Student: The target is a methyl-accepting chemotaxis protein from Pseudomonadota, with this sequence: QEIGRQVAGSAELAQRAVHEADQTGTLVQELSAAVSRIGDVVGLISNIAGQTNLLALNATIEAARAGAAGKGFAVVASEVKALAEQTAKATNEISGQIAQIQGSTGQAVTSIGGITGRIR

The starting minibinder is: SRGLSILERLLKREVKAVERALKMGPRNKEEVKKTIKKLKEAVELVKEAKKEAKKMEKKISHHHN

This is the structural model for those sequences.
């Protein structure tokens, strides 16, 4: 009778573990999807930063050709170029972090799948 | 969410800098206006990404509790 009570308690613990692993798996899958969408946005922004950098470069050239009349424009164009370059660097750093998160998420999905498979 | 706030701030500064350039009467006004539109769109995309990241942070915190 004591053994029968311990077996029933162990079964309840096993079912709770499967339920929690299933919930964690769903959360990890939602995280993976969210990170992927953020990565797409960051890629678009990187592209825009490149286009902005080229616009700023062209504006700097035109300002130089205008001489003294273009000095104010040259200052603003240089500021835009610097910001575009900083933006490109920030997107590169974020993309690297996203790739690391995607790798960790993939490993978590595999590990959770292993837990669920073993208990069931 | 970590670097996304930095990216948002950079993009907003870019918008303001390009808007200042537009007021100076550039030859390629239409190209400058297109760039401003793209940058403002990028700010909105970063805001959406920040919301999504915060949502996931709350879900992770709730799961631990």
């Amino acid at each position: 009778q004591e053994i029968g009570r311990q077996v029933a308690g162990s079964a309840e613990l096993a079912q709770r573990a499967v339920h929690e692993a299933d919930q964690t798996g769903t959360l990890v899958q939602e995280l993976s999807a969210a990170v992927s969408r953020i990565g797409d946005v960051v890629g678009l922004i990187s592209n825009i930063a490149g286009q902005t950098n080229l616009l700023a470069l062209n504006a700097t050239i035109e300002a130089a050709r205008a001489g003294a009349a273009g000095k104010g424009f040259a200052v603003v164009a240089s500021e835009v170029k610097a910001l575009a370059e900083q933006t490109a660097k920030a997107t590169n750093e974020i993309s690297g972090q996203i790739a690391q998160i995607q790798g960790s998420t993939g490993q978590a999905v595999t590990s959770i799948g292993g837990i669920t498979g073993r208990i069931r | 969410s970590r670097g996304l706030s930095i990216l948002e701030r950079l993009l907003k500064r870019e918008v303001k800098a390009v808007e200042r350039a537009l007021k100076m009467g550039p030859r390629n006004k239409e190209e400058v206006k297109k760039t401003i539109k793209k940058l403002k769109e990028a700010v909105e995309l970063v805001k959406e990404a920040k919301k999504e990241a915060k949502k996931m942070e709350k879900k992770i915190s709730h799961h631990h509790n």

Tutor: Every structure and binding outcome we discuss is computed rather than measured.

Student: The first trial is L10Q, in the binder's first helix, where the leucine rests against target Q86. What happens?

Tutor: Predicted affinity falls sharply. Q10 forms a hydrogen bond with Q86, but binder A17 loses contact with target E79. A bond that competes with water may be poor compensation for leucine's nonpolar surface. The starting design stays as the parent, the best design so far.

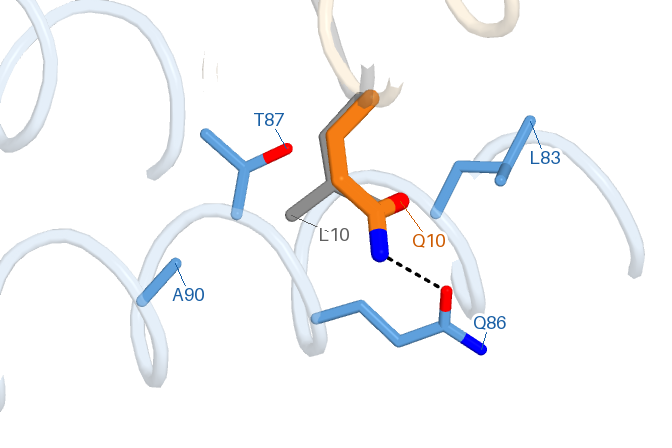
L10Q beside target Q86 and T87, with the old side chain gray, the new one orange and target residues blue. In every panel, a dashed line is a polar contact in that particular model; the discussion ignores those that don't recur across predictions.

Student: What about M24Y, K38Y and L39H together? M24 covers target G72, F73 and V76. In the second helix, K38 and L39 both meet target I48, and K38 hydrogen-bonds to target Q51.

Tutor: That design underperforms in silico and is dropped. Y24 loses V76, while Y38 only grazes I48 and gives up the hydrogen bond. H39 gains a bond to target T52, but the rings probably fit less well overall. No single mutation can be blamed.

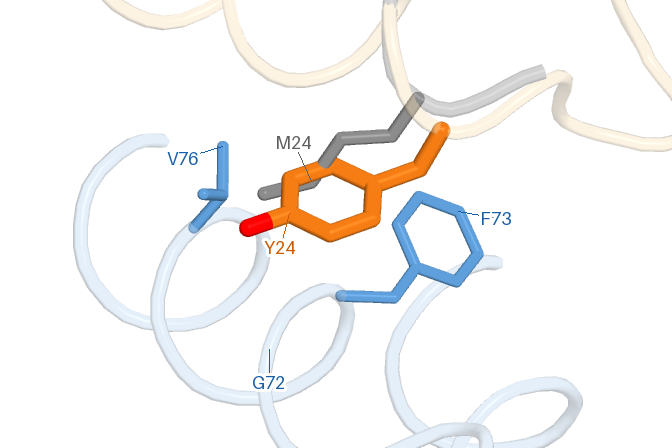
M24Y with target G72, F73 and V76.

Student: R20, in the first helix, makes a salt bridge with target E79. How does R20K do?

Tutor: The prediction is essentially unchanged, so the parent stays. K20 lies against target V76 and no longer bridges to E79. Either the bridge contributes little or the new contact offsets its loss.

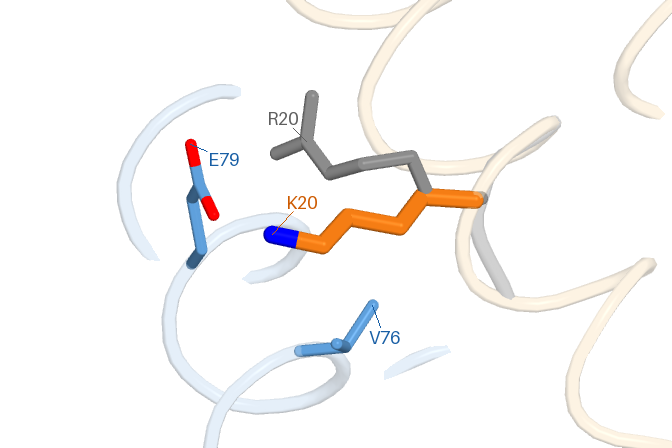
R20K with target V76 and E79.

Student: Next are P26M and R27M, in the binder's loop. P26 touches target F73, and R27 just brushes target E62.

Tutor: Predicted affinity rises, and this becomes the parent. M26 contacts target G70 and F73, while M27 reaches target L55, N58, A59 and F73. Flexible, nonpolar methionines plausibly cover a patch that the old loop left largely unused, though the trial doesn't separate their contributions.

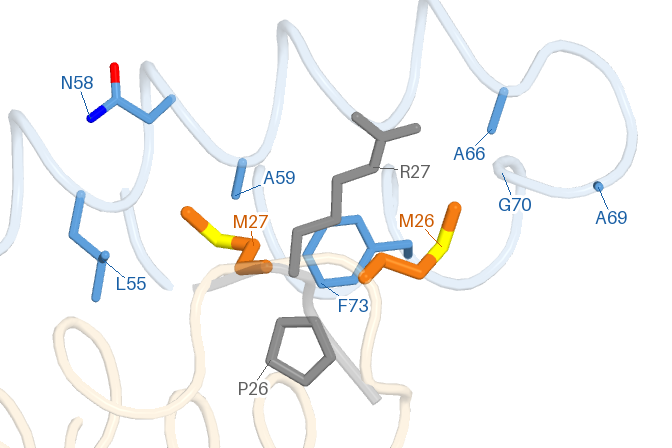
P26M and R27M with target L55, N58, A59, G70 and F73.

Student: And M24N, M26Q and L39W? Both methionines lie against target F73 and its neighbors, and L39 starts out beside target I48.

Tutor: This is a far poorer predicted binder and is discarded. The prediction can't place it on the target reliably, so there are no contacts to interpret. Polar amides beside F73 or a bulky tryptophan could be responsible, but that is conjecture.

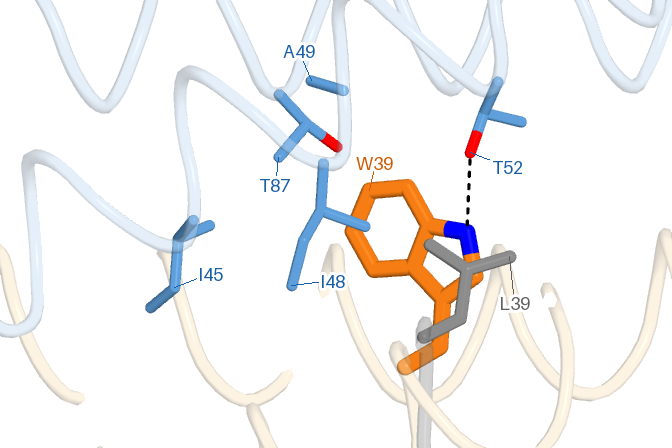
L39W with target I45, I48 and T52.

Student: Now L45V, E52Q and I60V, all in the second helix. L45 meets target V41, E52 touches target A34 and forms a salt bridge with target R37, and I60 grazes target L27.

Tutor: They come out far behind in the prediction, leaving the parent in place. V45 still meets V41, but neutral Q52 hardly touches R37, and V60 has no lasting contact. Losing the charge pair may matter, and valine is also less suited to a helix than leucine.

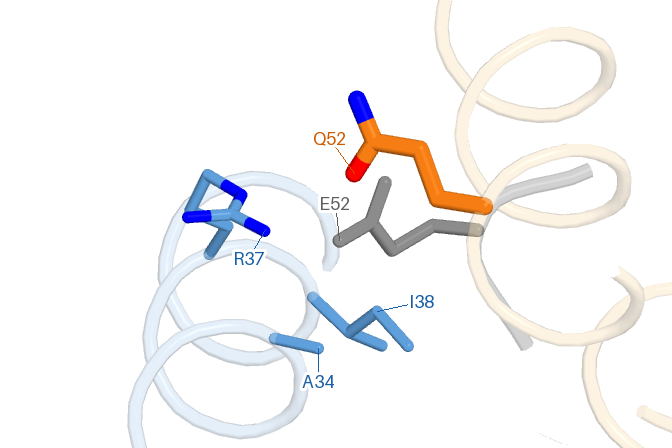
E52Q with target A34, R37 and I38.

Student: What do L4I, R20E and M26Q do? L4 lightly touches target I38, V42 and I94. R20 contacts target V76 and pairs with E79, and M26 covers target G70 and F73.

Tutor: Predicted affinity drops steeply, so none is kept. I4 remains marginal, E20 loses the salt bridge, and Q26 keeps only F73. Since R20K lost the bridge without penalty, a negative charge near E79 or the polar loop residue seems a likelier cause.

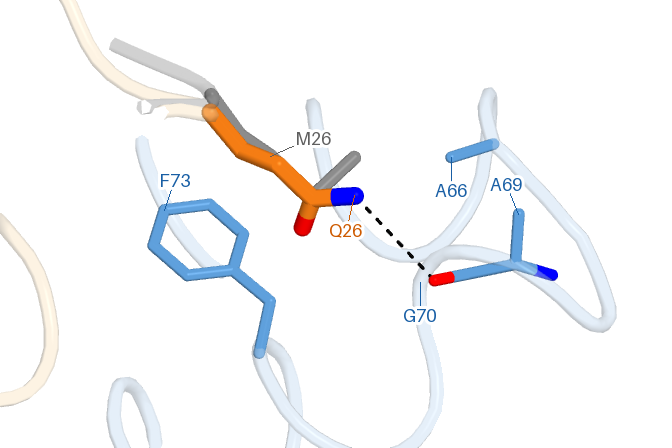
M26Q with target G70 and F73.

Student: T35, early in the second helix, sits against target T52 and L55. How does T35H fare?

Tutor: It outperforms the parent in silico and replaces it. H35 keeps both contacts, adds target Q51 and hydrogen-bonds to T52. Binder E14 also gains a bond to T52, and binder V18 reaches L55. Histidine seems suited to this partly polar patch, offering both a flat ring and a bonding nitrogen.

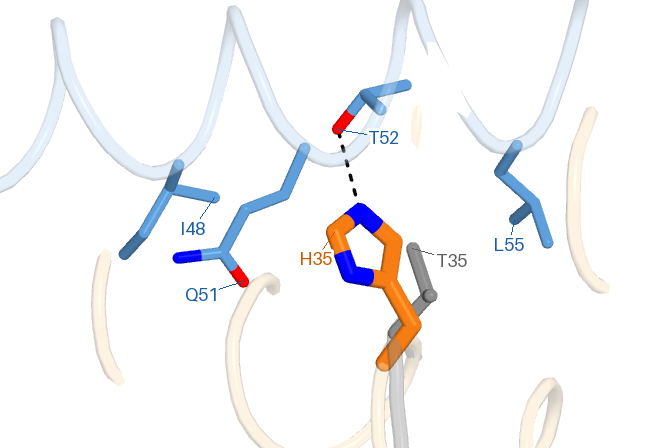
T35H with target Q51, T52 and L55.

Student: Suppose that histidine, with its contacts to target Q51, T52 and L55, is changed by H35I.

Tutor: The design falls well behind in the prediction, and H35 stays. I35 touches the same residues but cannot hydrogen-bond through its side chain. Binder E14 loses its T52 bond too, and V18 loses L55. These losses may explain the drop in this parent.

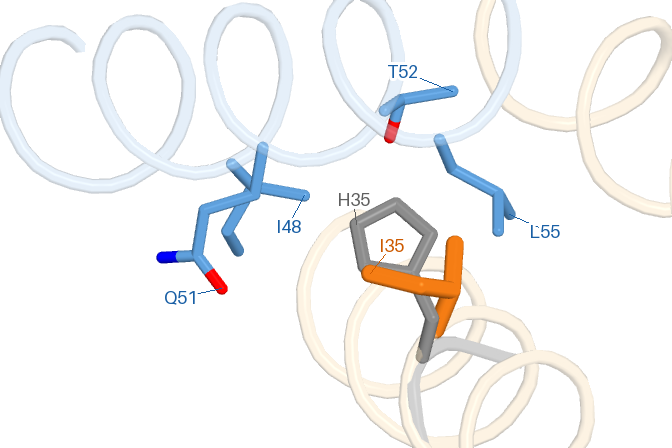
H35I with target Q51, T52 and L55.

Student: What about L4W with H35Y? L4 lies against target I38, and H35 has that bond to target T52.

Tutor: The pair underperforms badly in silico and is set aside. Yet W4 contacts target I38, V42 and I94, while Y35 keeps histidine's contacts and adds hydrogen bonds to the target backbone at I48 and T52. Binder A49 does lose I38, but the contacts don't explain so large a fall.

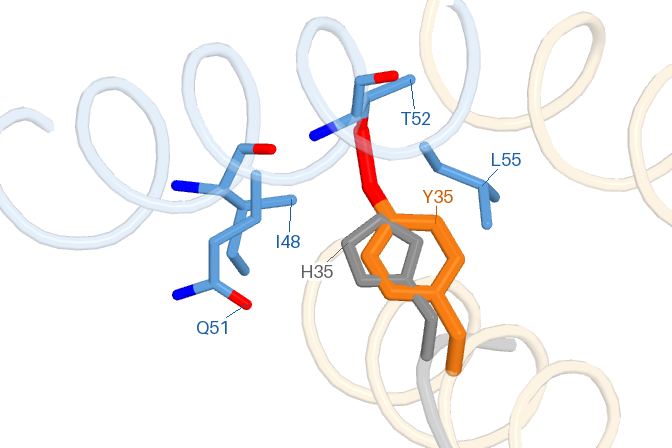
H35Y with target I48, Q51, T52 and L55.

Student: The next trial combines A21M, A49S and K54E. A21, in the first helix, scarcely reaches target F73 and V76. In the second, A49 touches target I38, and K54 has no stable contact.

Tutor: This is a better predicted binder, and all three carry forward in the new parent. M21 extends to target A59, F73, V76 and V80. S49 keeps the I38 contact, and E54 stays clear of the target. Filling a hydrophobic gap with methionine is the likeliest explanation, although it isn't tested alone.

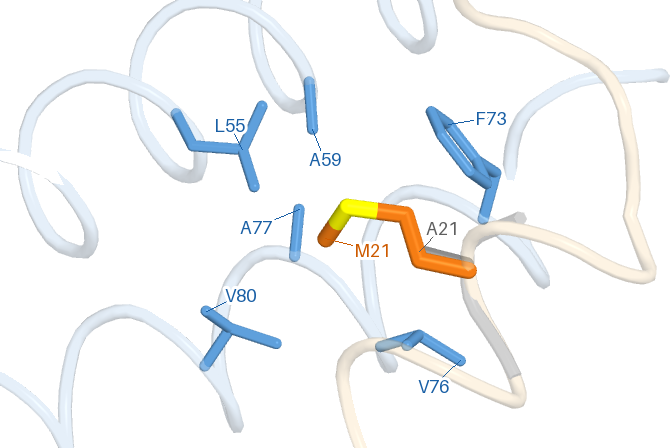
A21M with target A59, F73, V76 and V80.

Student: Then M21A, M26P and M56I. M21 fills that gap, M26 covers target G70 and F73, and M56, in the second helix, spans target E30, L31 and A34.

Tutor: Predicted affinity falls, so the methionines stay. A21 and P26 make only faint contacts, and I56 loses A34. The result fits the idea that these sites reward reach, though it can't tell us which matters most.

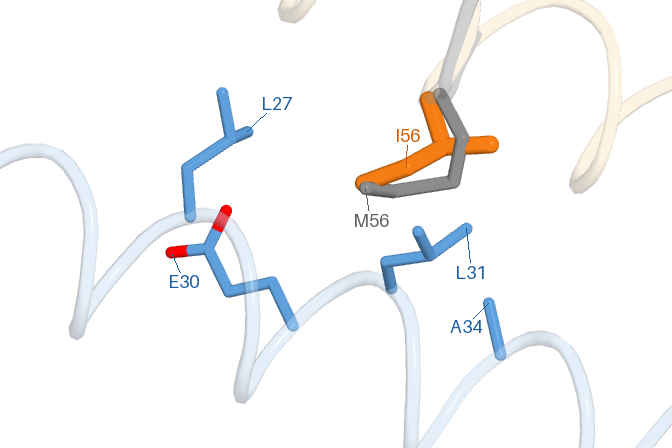
M56I with target E30, L31 and A34.

Student: What does H35I do in the current parent? H35 still contacts target Q51, T52 and L55 and bonds to T52.

Tutor: This time the prediction is about level, and H35 is retained. Both binder hydrogen bonds to T52 disappear again, so they can't be indispensable. No loss of the V18 contact with L55 appears here, and perhaps M21 steadies the interface. The same mutation can behave differently in different parents.

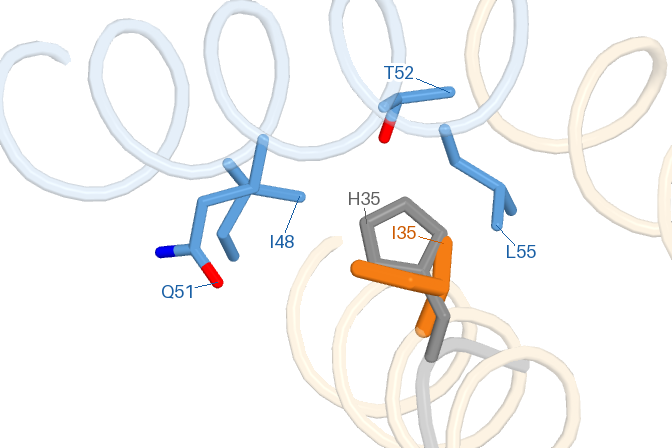
H35I in the M21-containing parent, with target Q51, T52 and L55.

Student: How about L10H and M27I? L10 touches target Q86, and M27 reaches target L55, N58, A59 and F73.

Tutor: Together they make a poorer predicted binder and are dropped. H10 adds target T87. I27 keeps A59 and F73 and picks up target E62, but loses L55 and N58. The shorter, branched side chain may lack the reach, and greater polarity at position 10 could also contribute.

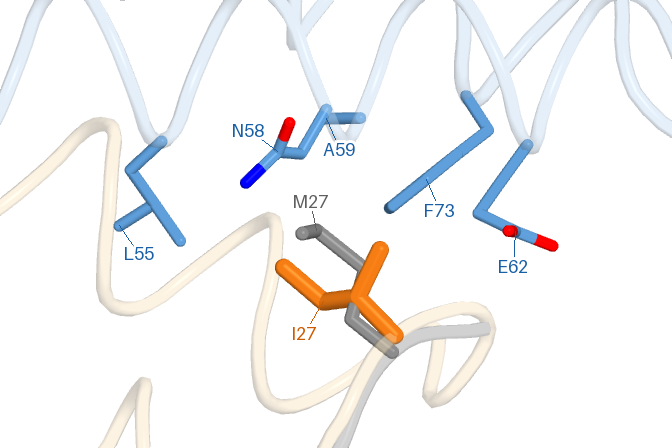
M27I with target L55, N58, A59, E62 and F73.

Student: Next come L10Y, K38M and M56E. L10 meets target Q86, K38 hydrogen-bonds to target Q51, and M56 lies across target E30, L31 and A34.

Tutor: The design roughly ties in silico, so the parent stands. Y10 keeps Q86, and M38 trades the bond for packing against target I48 and Q51. E56 keeps L31 and A34 but brings a negative charge close to E30. These sites may be tolerant, or a gain may hide a loss.

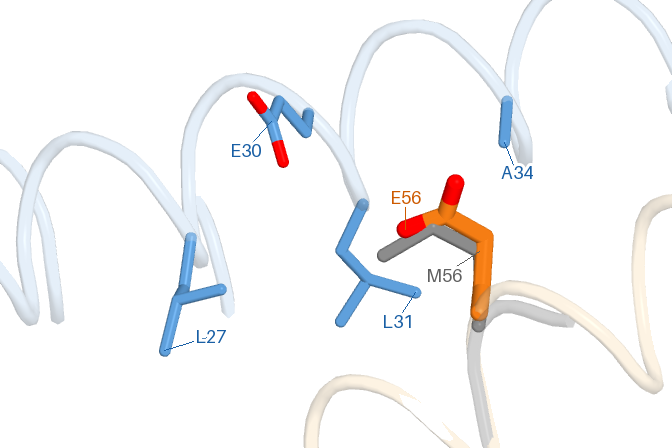
M56E with target E30, L31 and A34.

Student: And M27F, L39F and E52D? M27 occupies the patch from target L55 to F73, L39 now only skims target I48 and T52, and E52 touches target A34 and pairs with R37.

Tutor: Predicted affinity falls a long way, and the set is rejected. F27 contacts target E62 and F73 but loses L55, N58 and A59. F39 presses against I48 and T52, while binder E14 loses its T52 bond. D52 keeps the charge but loses the salt bridge, probably because it is too short. Any of these could contribute.

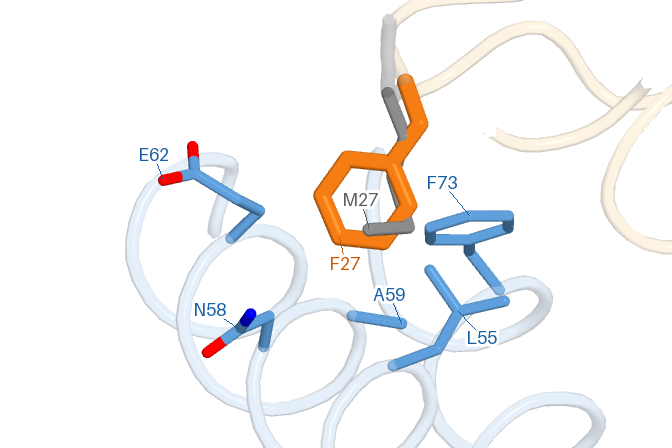
M27F with target L55, N58, A59, E62 and F73.

Student: What about L39K alone, given leucine's light contact with target I48 and T52?

Tutor: It comes out behind in the prediction, so L39 stays. K39 hydrogen-bonds to T52, but binder E14 loses its own bond there, A17 loses target E79, and M21 loses target A59. Lysine may be unsettling how the first helix sits.

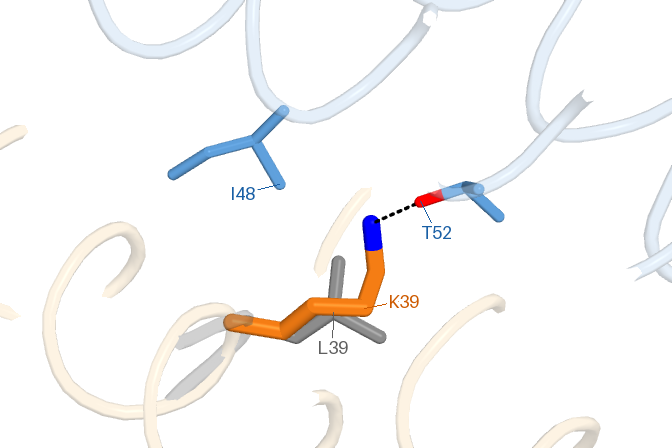
L39K with target I48 and T52.

Student: And L10Y by itself, replacing the leucine against target Q86?

Tutor: Predicted affinity holds about steady, and the parent is kept. Y10 maintains the Q86 contact. Compared with glutamine, and less conclusively histidine, this suggests that a substantial nonpolar surface is what the position needs.

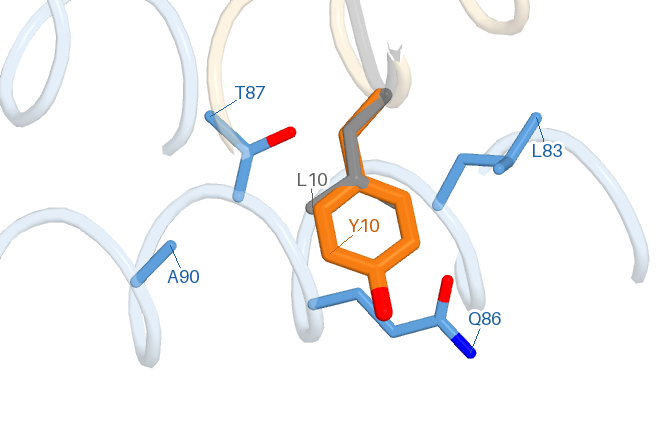
L10Y with target Q86 and T87.

Student: What does L45F do, where the leucine meets target V41?

Tutor: It makes no real difference in silico and isn't adopted. F45 keeps V41 and adds target L44. There appears to be room for a ring, but little to gain from it.

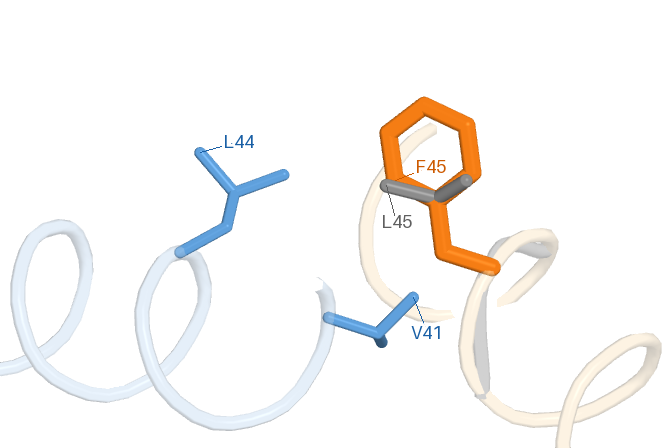
L45F with target V41 and L44.

Student: Which design is best overall?

Tutor: The one carrying A21M, P26M, R27M, T35H, A49S and K54E. It is a far better predicted binder than the start, with a confidently modelled interface. Its sequence is: SRGLSILERLLKREVKAVERMLKMGMMNKEEVKKHIKKLKEAVELVKESKKEAEKMEKKISHHHN

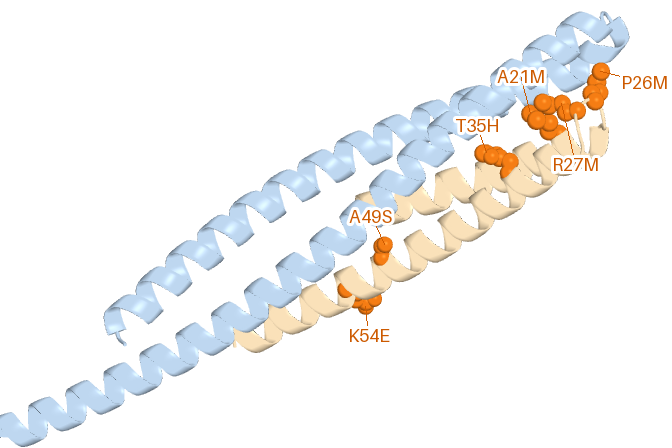
The final complex, with the target pale blue, the binder pale orange and side chains that differ from the start as orange spheres.

Student: So what does this target want from a binder?

Tutor: The predictions favor long, flexible, nonpolar side chains around target L55, A59, F73, V76 and V80, supplied by methionines at binder positions 21, 24, 26 and 27. They favor histidine at 35 beside target T52, although isoleucine matches it in the parent containing M21. Position 10 does best with leucine or tyrosine against target Q86.

Farther along, binder L7, L11 and V46 cover target I45, and E14 bonds to target T52 and T87, though none is tested by mutation. Glutamate at 52 looks worth keeping for its reach to target R37, and leucine at 39 is never bettered, but most of that evidence comes from combined mutations.

The predictions discourage glutamine at 10 and lysine at 39 and, less certainly, polar residues near target F73, branched or aromatic residues at 27, and a negative charge facing target E79. An added contact or hydrogen bond is most promising when the neighboring contacts survive it.